# Mutating a nanobody against a Trichinella immunoglobulin domain protein

The target is a putative immunoglobulin domain protein from Trichinella.

Target sequence: MWLKENVSVTALSSAEMRGELQLRCDAEGYDEPLYRWYHNGHRLRRSERVTWRGRRLTVHAVTVHDNGVYSCEAENSAGIVRSFEDYVLSLPVR

Starting nanobody, numbered sequentially along the chain: DVQLVESGGGLVNPGGSLRLSCAASGRPFSSYNVGWFRQAPGKEREFVVAIYRDGRTSDAVSLEGRFTISRDNAKNTVYLQINSLRPEDTAVYYCASSRYILRNGTISEKHVDYWGQGTLVTVSS

Computed backbone of the complex, before any changes:
């Protein structure tokens, strides 16, 4: 069992006001990792607007309140590793 | 940059207690697992105990429950309570933070992101 220490967050789409933010947690490990998502250091919880499946996070209908730093954490039987390269959402503020 | 500052070390009698503190500046501790290492004179630095980001704990050495780690994210500080001190506990104690923690609850030195300067604990004989 192994888990590489280099973990990063990759944006799968450009986010626009009221659009979708789609991110992927890029981690390498065996067995397949479980993933957790964080916004500004706070653990994200599933909701109507915030969903994930495996390594992919979707935030629906984004607003300026969703701005900030998105990070992930990968865990398997070898260990737990937090992303080093995070994603920063910066929607314009009126 | 993150800077880690340990405090609370000193000279104590056998059977005494100490509480070590590790305060972080720069970035919040809430993003890191935090561990304590120690290095006795003439010995290699060894892992003592760690606390996960989520508050779970483990240790690599059976210390008969004498070492308790805790975190206070509001104060950006981690504590190590050492009870029933023995002369063998004499060492420099280092705080360490890491994004990576092994499944057995230990932090490998190669994965440490930031080290503190160390605080000396001396248990008189």
């Amino acid at each position: 069992m192994w888990l590489k220490e280099n973990v990063s967050v990759t944006a799968l789409s450009s986010a626009e006001m009221r659009g979708e933010l789609q991110l992927r947690c890029d981690a390498e490990g065996y067995d397949e990792p479980l993933y957790r998502w964080y916004h500004n250091g706070h653990r994200l919880r599933r909701s109507e607007r915030v969903t994930w499946r495996g390594r992919r996070l979707t935030v629906h209908a984004v607003t300026v309140h969703d701005n900030g730093v998105y990070s992930c954490e990968a865990e398997n039987s070898a260990g737990i590793v937090r992303s080093f390269e995070d994603y920063v959402l910066s929607l314009p503020v009126r | 940059d993150v800077q880690l500052v340990e405090s609370g070390g000193g000279l104590v009698n056998p059977g005494g207690s100490l509480r070590l503190s590790c305060a972080a500046s720069g970035r919040p501790f809430s993003s890191y697992n935090v561990g304590w290492f120690r290095q006795a004179p003439g010995k290699e630095r060894e892992f003592v105990v760690a606390i996960y980001r989520d508050g779970r704990t483990s240790d690599a050495v059976s210390l008969e429950g004498r070492f308790t780690i805790s975190r206070d994210n509001a104060k950006n500080t981690v504590y190590l309570q050492i009870n029933s001190l023995r002369p063998e506990d004499t060492a420099v104690y280092y705080c360490a933070s890491s994004r990576y923690i092994l499944r057995n609850g230990t932090i490998s030195e190669k994965h440490v992101d930031y080290w503190g300067q160390g605080t000396l604990v001396t248990v008189s004989s």

Every structure and binding effect described here is a computed prediction, not a measurement.

## 1. Arg53Trp, Asp54Asn and Tyr100Met

With Arg53Trp and Asp54Asn in CDR2 and Tyr100Met in CDR3, predicted affinity increases over the starting nanobody, and all three mutations are kept.

The binder's Arg53 hydrogen bonds to target Tyr38 and forms a salt bridge with Glu73, but also lies against the like-charged Arg82. Trp53 packs against all three and hydrogen bonds to Glu73, plausibly filling the site without the repulsion. Asn54 only grazes the target. Met100 keeps the tyrosine's packing on target Leu3 and Val81, while losing its Glu5 contact and its hydrogen bond to the Leu3 backbone. This mutant alone cannot show which change helps.

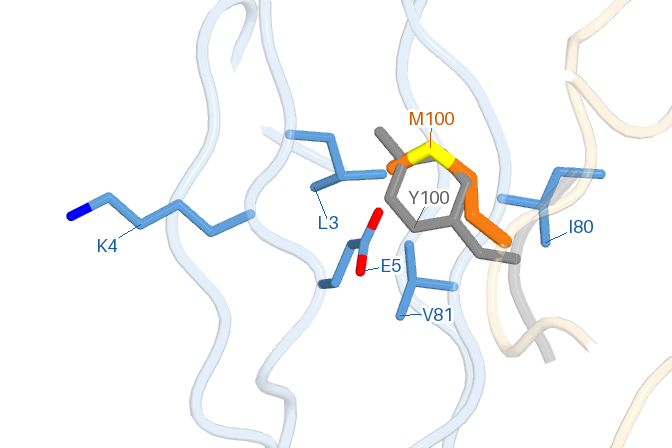
Tyr100Met near target Leu3, Glu5 and Val81, with the old side chain in gray, the new one in orange and target residues in blue. In every panel, a dashed line is a polar contact in that particular model; the text goes by what most predictions agree on, which may be fewer bonds.

## 2. Trp53Gln and Arg103Tyr

Pairing Trp53Gln with Arg103Tyr in CDR3 decreases predicted affinity sharply, so neither is kept.

The mutant has no reliably modelled pose, leaving only the old contacts to go on. Glutamine lacks the broad ring that covers target Tyr38, Glu73 and Arg82, and tyrosine cannot reproduce Arg103's salt bridge with target Glu75. Either loss could be responsible.

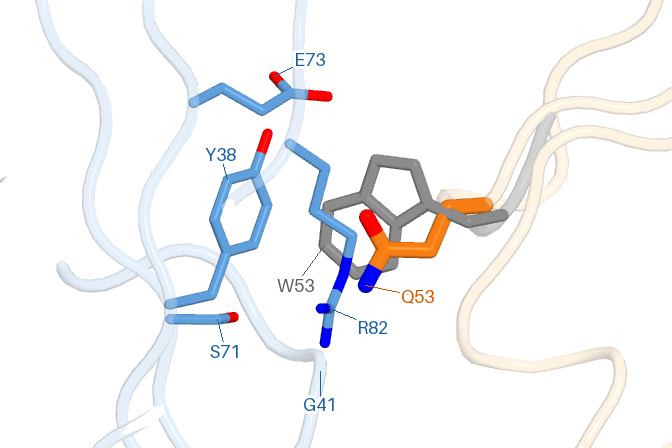
Trp53Gln laid onto the earlier design's pose, near target Tyr38, Glu73 and Arg82.

## 3. Trp53Arg

Reverting Trp53Arg on its own causes a large decrease in predicted affinity, and the tryptophan stays.

Again the binding pose is uncertain. Because only one residue changes, though, this shows that the best design so far depends on Trp53. A neutral ring probably suits a patch containing both target Glu73 and Arg82 better than a positive charge does. The starting nanobody does dock with arginine here, so the surrounding residues seem to matter too.

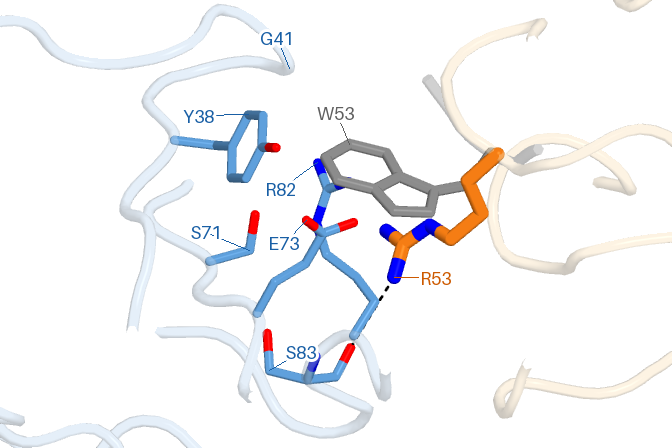
Trp53Arg beside target Tyr38, Glu73 and Arg82.

## 4. Ser31Lys

Predicted affinity increases with Ser31Lys in CDR1, making this the best design so far.

Ser31 rests against target Arg82. The longer lysine keeps that contact, packs on Phe84, hydrogen bonds to its backbone and reaches Asp86 for a salt bridge. These gains appear to outweigh placing a positive charge near Arg82. Meanwhile, the binder's Tyr32 takes over from its Arg27 in touching target Phe84.

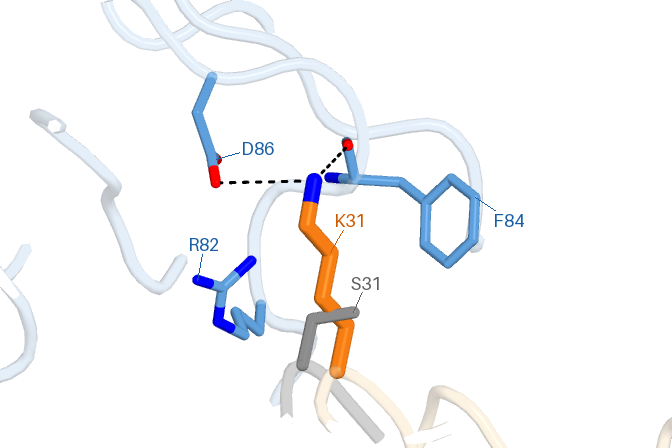
Ser31Lys with target Arg82, Phe84 and Asp86.

## 5. Tyr32Phe, Leu102Pro and Arg103Gln

Tyr32Phe in CDR1, combined with Leu102Pro and Arg103Gln in CDR3, gives a steep decrease in predicted affinity. All three are dropped.

No dependable pose emerges. Phenylalanine could in principle still pack on target Phe84, and Leu102 has little target contact to lose. However, proline restricts the loop's backbone, and glutamine removes the charge that pairs with target Glu75. The CDR3 mutations are the likelier suspects, though neither is isolated.

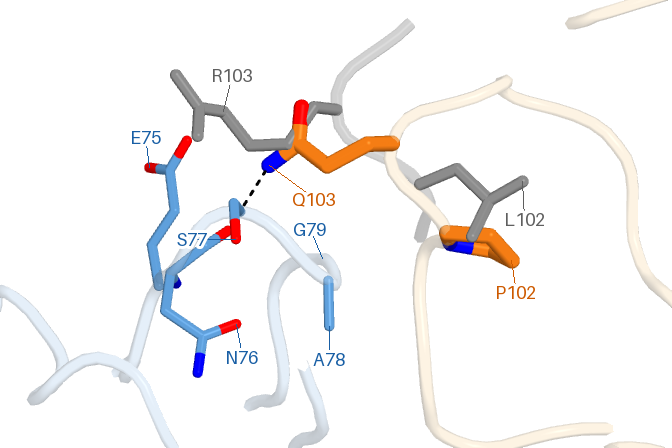
Arg103Gln and Leu102Pro beside the target stretch from Glu75 to Gly79.

## 6. Tyr32Gln and Ile101Ala

The mutant carrying Tyr32Gln and the CDR3 mutation Ile101Ala shows decreased predicted affinity and is set aside.

Gln32 loses the tyrosine's packing on target Phe84, and the binder's Lys31 also comes off that ring. Ala101 retains the backbone hydrogen bond to target Ile80. Still, alanine favors an extended strand less than isoleucine does, which might weaken that pairing. The two effects cannot be separated here.

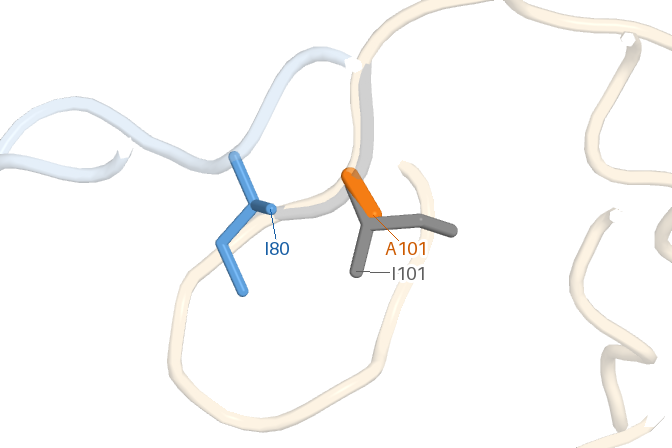
Ile101Ala next to target Ile80.

## 7. Arg103Gly

Arg103Gly decreases predicted affinity, so the arginine remains.

Arg103 forms a salt bridge with target Glu75, packs on Glu75 and Ser77, and hydrogen bonds to the Asn76 backbone. Glycine offers only a backbone hydrogen bond to target Ala78, and the binder's Met100 loses contact with target Val81. A new salt bridge between binder Arg99 and target Glu5 does not make up the difference. A long, positive side chain seems valuable at 103, consistent with mutants 2 and 5.

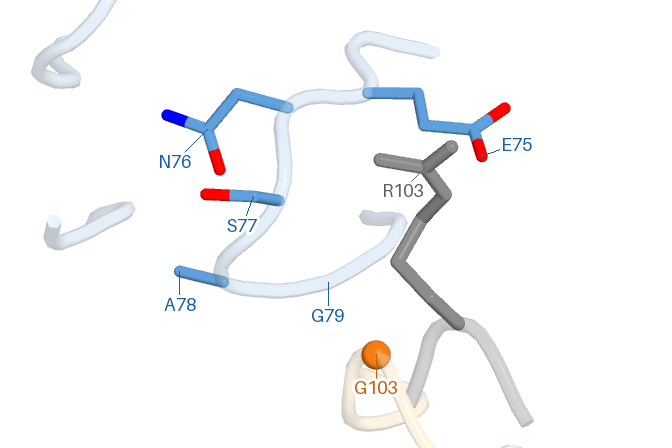
Arg103Gly alongside target Glu75, Asn76, Ser77 and Ala78.

## 8. Tyr52Gln

Tyr52Gln in CDR2 brings an increase in predicted affinity and joins the best design so far.

Tyr52 packs on target Ile80 in the starting nanobody, but by now has no stable contact. Gln52 merely brushes target Glu73, while the binder's Ile101 gains packing on Ile80. Removing the bulky ring may let CDR3 settle against the target, so the benefit is probably indirect.

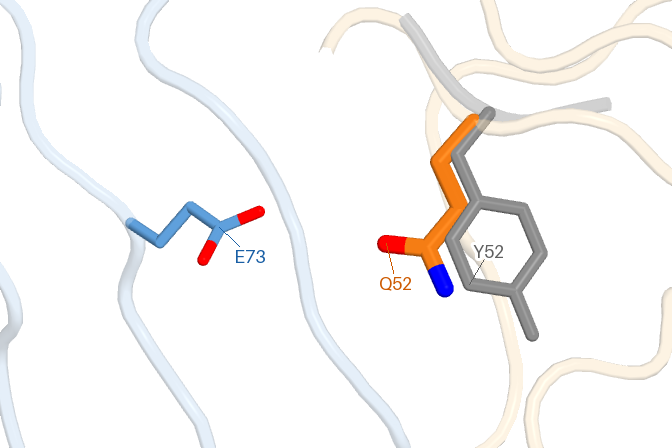
Tyr52Gln near target Glu73.

## 9. Pro28Gly and Ile101Val

When Pro28Gly in CDR1 accompanies Ile101Val, predicted affinity increases, and both are carried forward.

Gly28 lightly touches target Phe84, where proline has no lasting contact. Val101 preserves both the backbone hydrogen bond and the packing with target Ile80. Elsewhere, Met100 loses contact with target Gly79, and Arg103 loses its packing on target Glu75 but keeps the salt bridge. These contacts do not explain the gain, and neither mutation can take the credit alone.

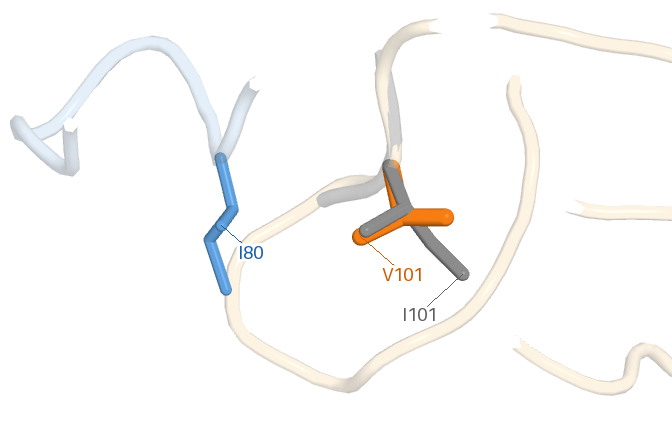
Ile101Val against target Ile80.

## 10. Lys31Arg and Trp53Arg

Predicted affinity decreases greatly with Lys31Arg plus Trp53Arg, and the pair is discarded.

Arg31 still packs on target Phe84 and hydrogen bonds to its backbone, but lacks the lysine's salt bridge with Asp86. Arg53 gives up target Tyr38 and Glu73, instead lying against the like-charged Arg82 and bonding to the Ser83 backbone. Trp53Arg is costly by itself in mutant 3, so this says little about arginine at 31.

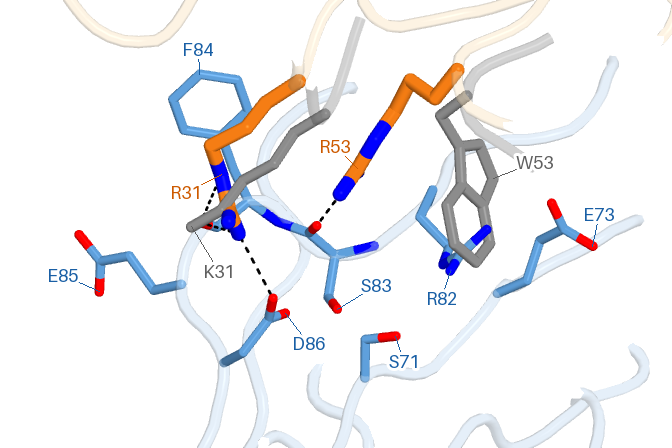
Trp53Arg and Lys31Arg near target Glu73, Arg82, Ser83, Phe84 and Asp86.

## 11. Asp113Tyr

Asp113Tyr in CDR3 leaves predicted affinity essentially unchanged and is not adopted.

Asp113 sits near target Glu5, another negative charge. Tyrosine removes that pairing, packs on Glu5 and hydrogen bonds to it. This looks like better chemistry, and the contacts do not reveal why it brings no gain. Perhaps Glu5 is exposed enough for water to screen the repulsion.

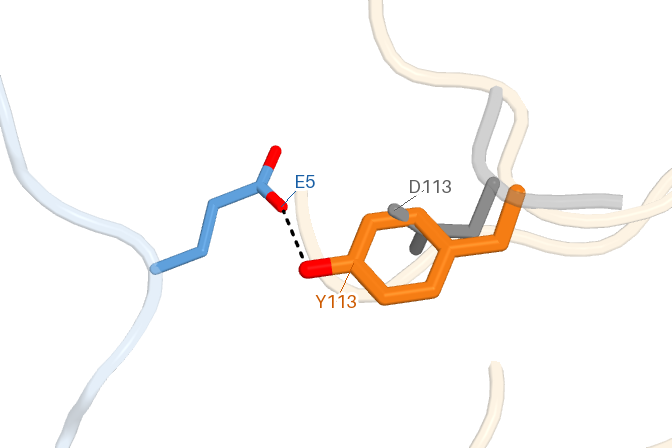
Asp113Tyr beside target Glu5.

## 12. Val101Asp and Leu102Arg

Val101Asp together with Leu102Arg produces a large decrease in predicted affinity. Neither is retained.

Asp101 keeps the contacts with target Ile80 and adds a salt bridge to Arg82, but it also approaches the negative Glu73. Arg102 makes no consistent contact. In CDR1, Lys31 stops packing on target Arg82 and Tyr32 leaves target Phe84. A charge beside the hydrophobic Ile80 may cost more than the salt bridge returns, although Arg102 could share the blame.

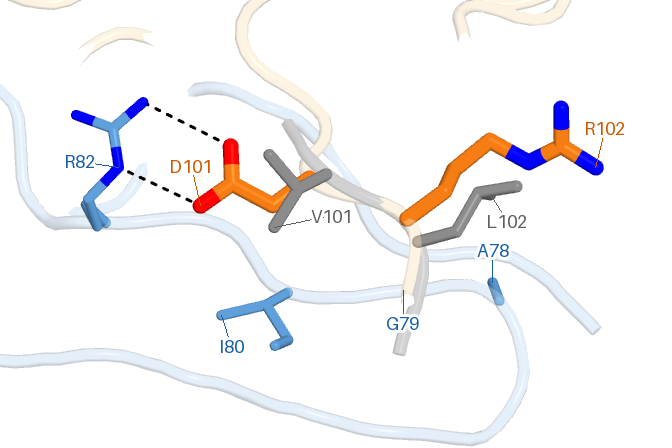
Val101Asp and Leu102Arg near target Ala78, Gly79, Ile80 and Arg82.

## 13. Val101His

With Val101His alone, predicted affinity decreases, so valine stays.

Histidine maintains the backbone hydrogen bond and packing with target Ile80. Further off, Met100 gains contact with target Gly79 and Tyr32 loses target Phe84. The local contacts give no clear reason for the decrease. Taken with the alanine and aspartate mutants, it suggests a preference for valine or isoleucine, whose branched, hydrophobic side chains favor strand pairing.

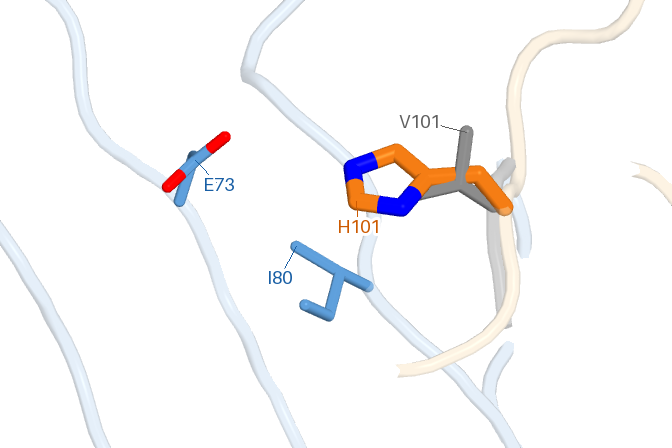
Val101His with target Glu73 and Ile80.

## 14. Lys31Glu, Gln52Arg and Arg99Asp

Combining Lys31Glu, Gln52Arg and the CDR3 mutation Arg99Asp decreases predicted affinity drastically, and the best design so far stands.

The complex cannot be modelled with confidence. Judging from the earlier pose, Glu31 would face target Asp86 with a like charge, and Asp99 would do the same near target Glu5. Arg52 would also restore bulk where a smaller residue helps. Any of these could contribute.

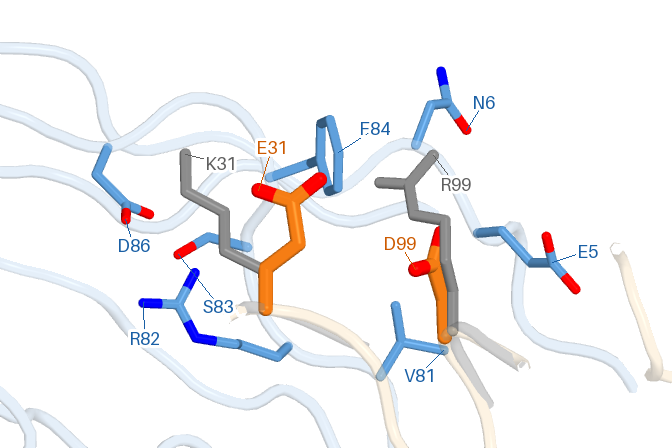
Arg99Asp and Lys31Glu laid onto the earlier design's pose, near target Glu5, Arg82, Phe84 and Asp86.

## 15. Arg99Phe

A decrease in predicted affinity follows Arg99Phe, which is not kept.

Arg99 packs on target Glu5 and Phe84 and hydrogen bonds to the Glu5 backbone. Phenylalanine retains only the Phe84 contact, and the binder's Lys31 and Tyr32 both lose their packing on that ring. Arginine probably fits because it is long, flexible and able to donate hydrogen bonds, whereas a rigid ring may crowd its neighbors.

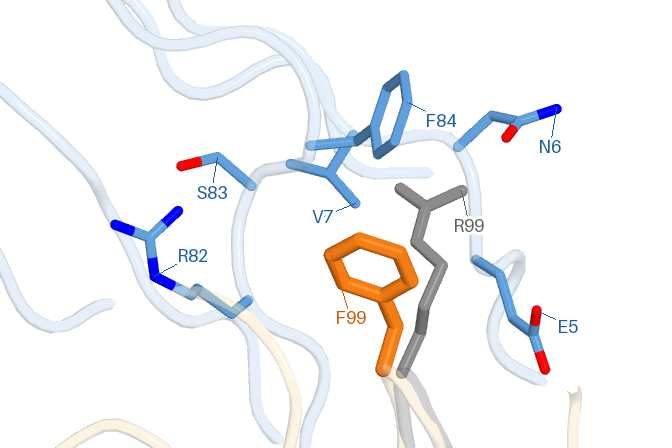
Arg99Phe near target Glu5 and Phe84.

## 16. Tyr32Val

Tyr32Val makes no appreciable difference to predicted affinity, and tyrosine is retained.

Val32 loses the packing on target Phe84, so that contact appears dispensable. This hints that the decrease in mutant 6 owes more to Ile101Ala, although both the replacement at 32 and the background differ.

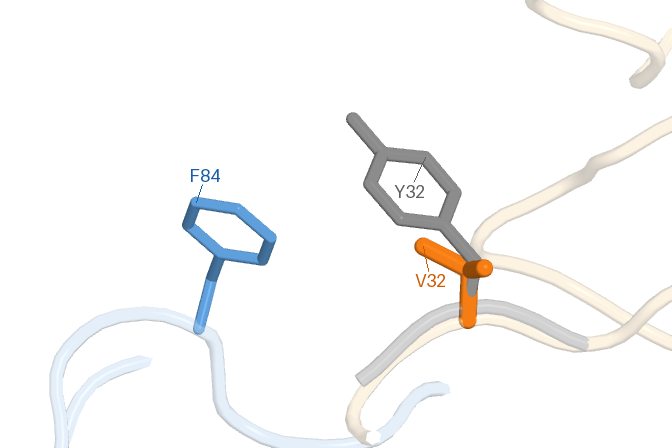
Tyr32Val near target Phe84.

## What this target wants from a binder

The best design overall is mutant 9, which carries Pro28Gly, Ser31Lys, Tyr52Gln, Arg53Trp, Asp54Asn, Tyr100Met and Ile101Val. Its predicted affinity is much higher than the starting nanobody's, and its interface is modelled with confidence.

Final sequence: DVQLVESGGGLVNPGGSLRLSCAASGRGFSKYNVGWFRQAPGKEREFVVAIQWNGRTSDAVSLEGRFTISRDNAKNTVYLQINSLRPEDTAVYYCASSRMVLRNGTISEKHVDYWGQGTLVTVSS

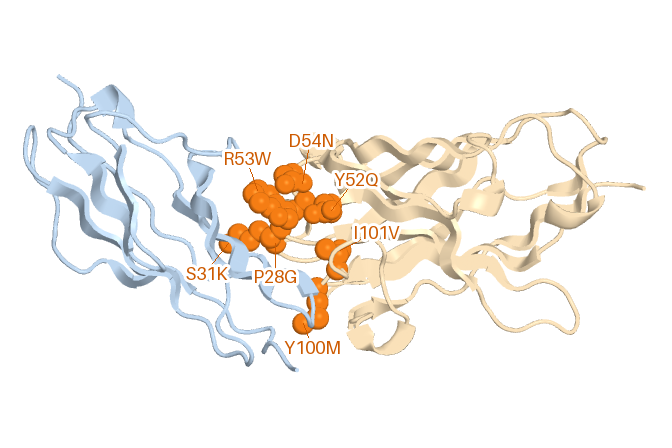
The whole final complex, with the target in pale blue, the binder in pale orange and the side chains that differ from the start as orange spheres.

In CDR1 and CDR2, the predictions favor lysine at 31, reaching across target Phe84 to Asp86, and tryptophan at 53, covering target Tyr38, Glu73 and Arg82. At 52, glutamine does better than the bulkier tyrosine.

In CDR3, they favor arginine at 99, between target Glu5 and Phe84, and at 103, paired with target Glu75. Position 101 prefers a branched hydrophobic residue that pairs its backbone with target Ile80. Met100 packs on target Leu3 and Val81, though its contribution is never isolated. Positions 32 and 113 each tolerate a quite different side chain.

The predictions most clearly disfavor arginine at 53, phenylalanine at 99, histidine at 101 and glycine at 103. Acidic residues at 31, 99 or 101 and proline at 102 also look risky, but that evidence comes only from combined mutations.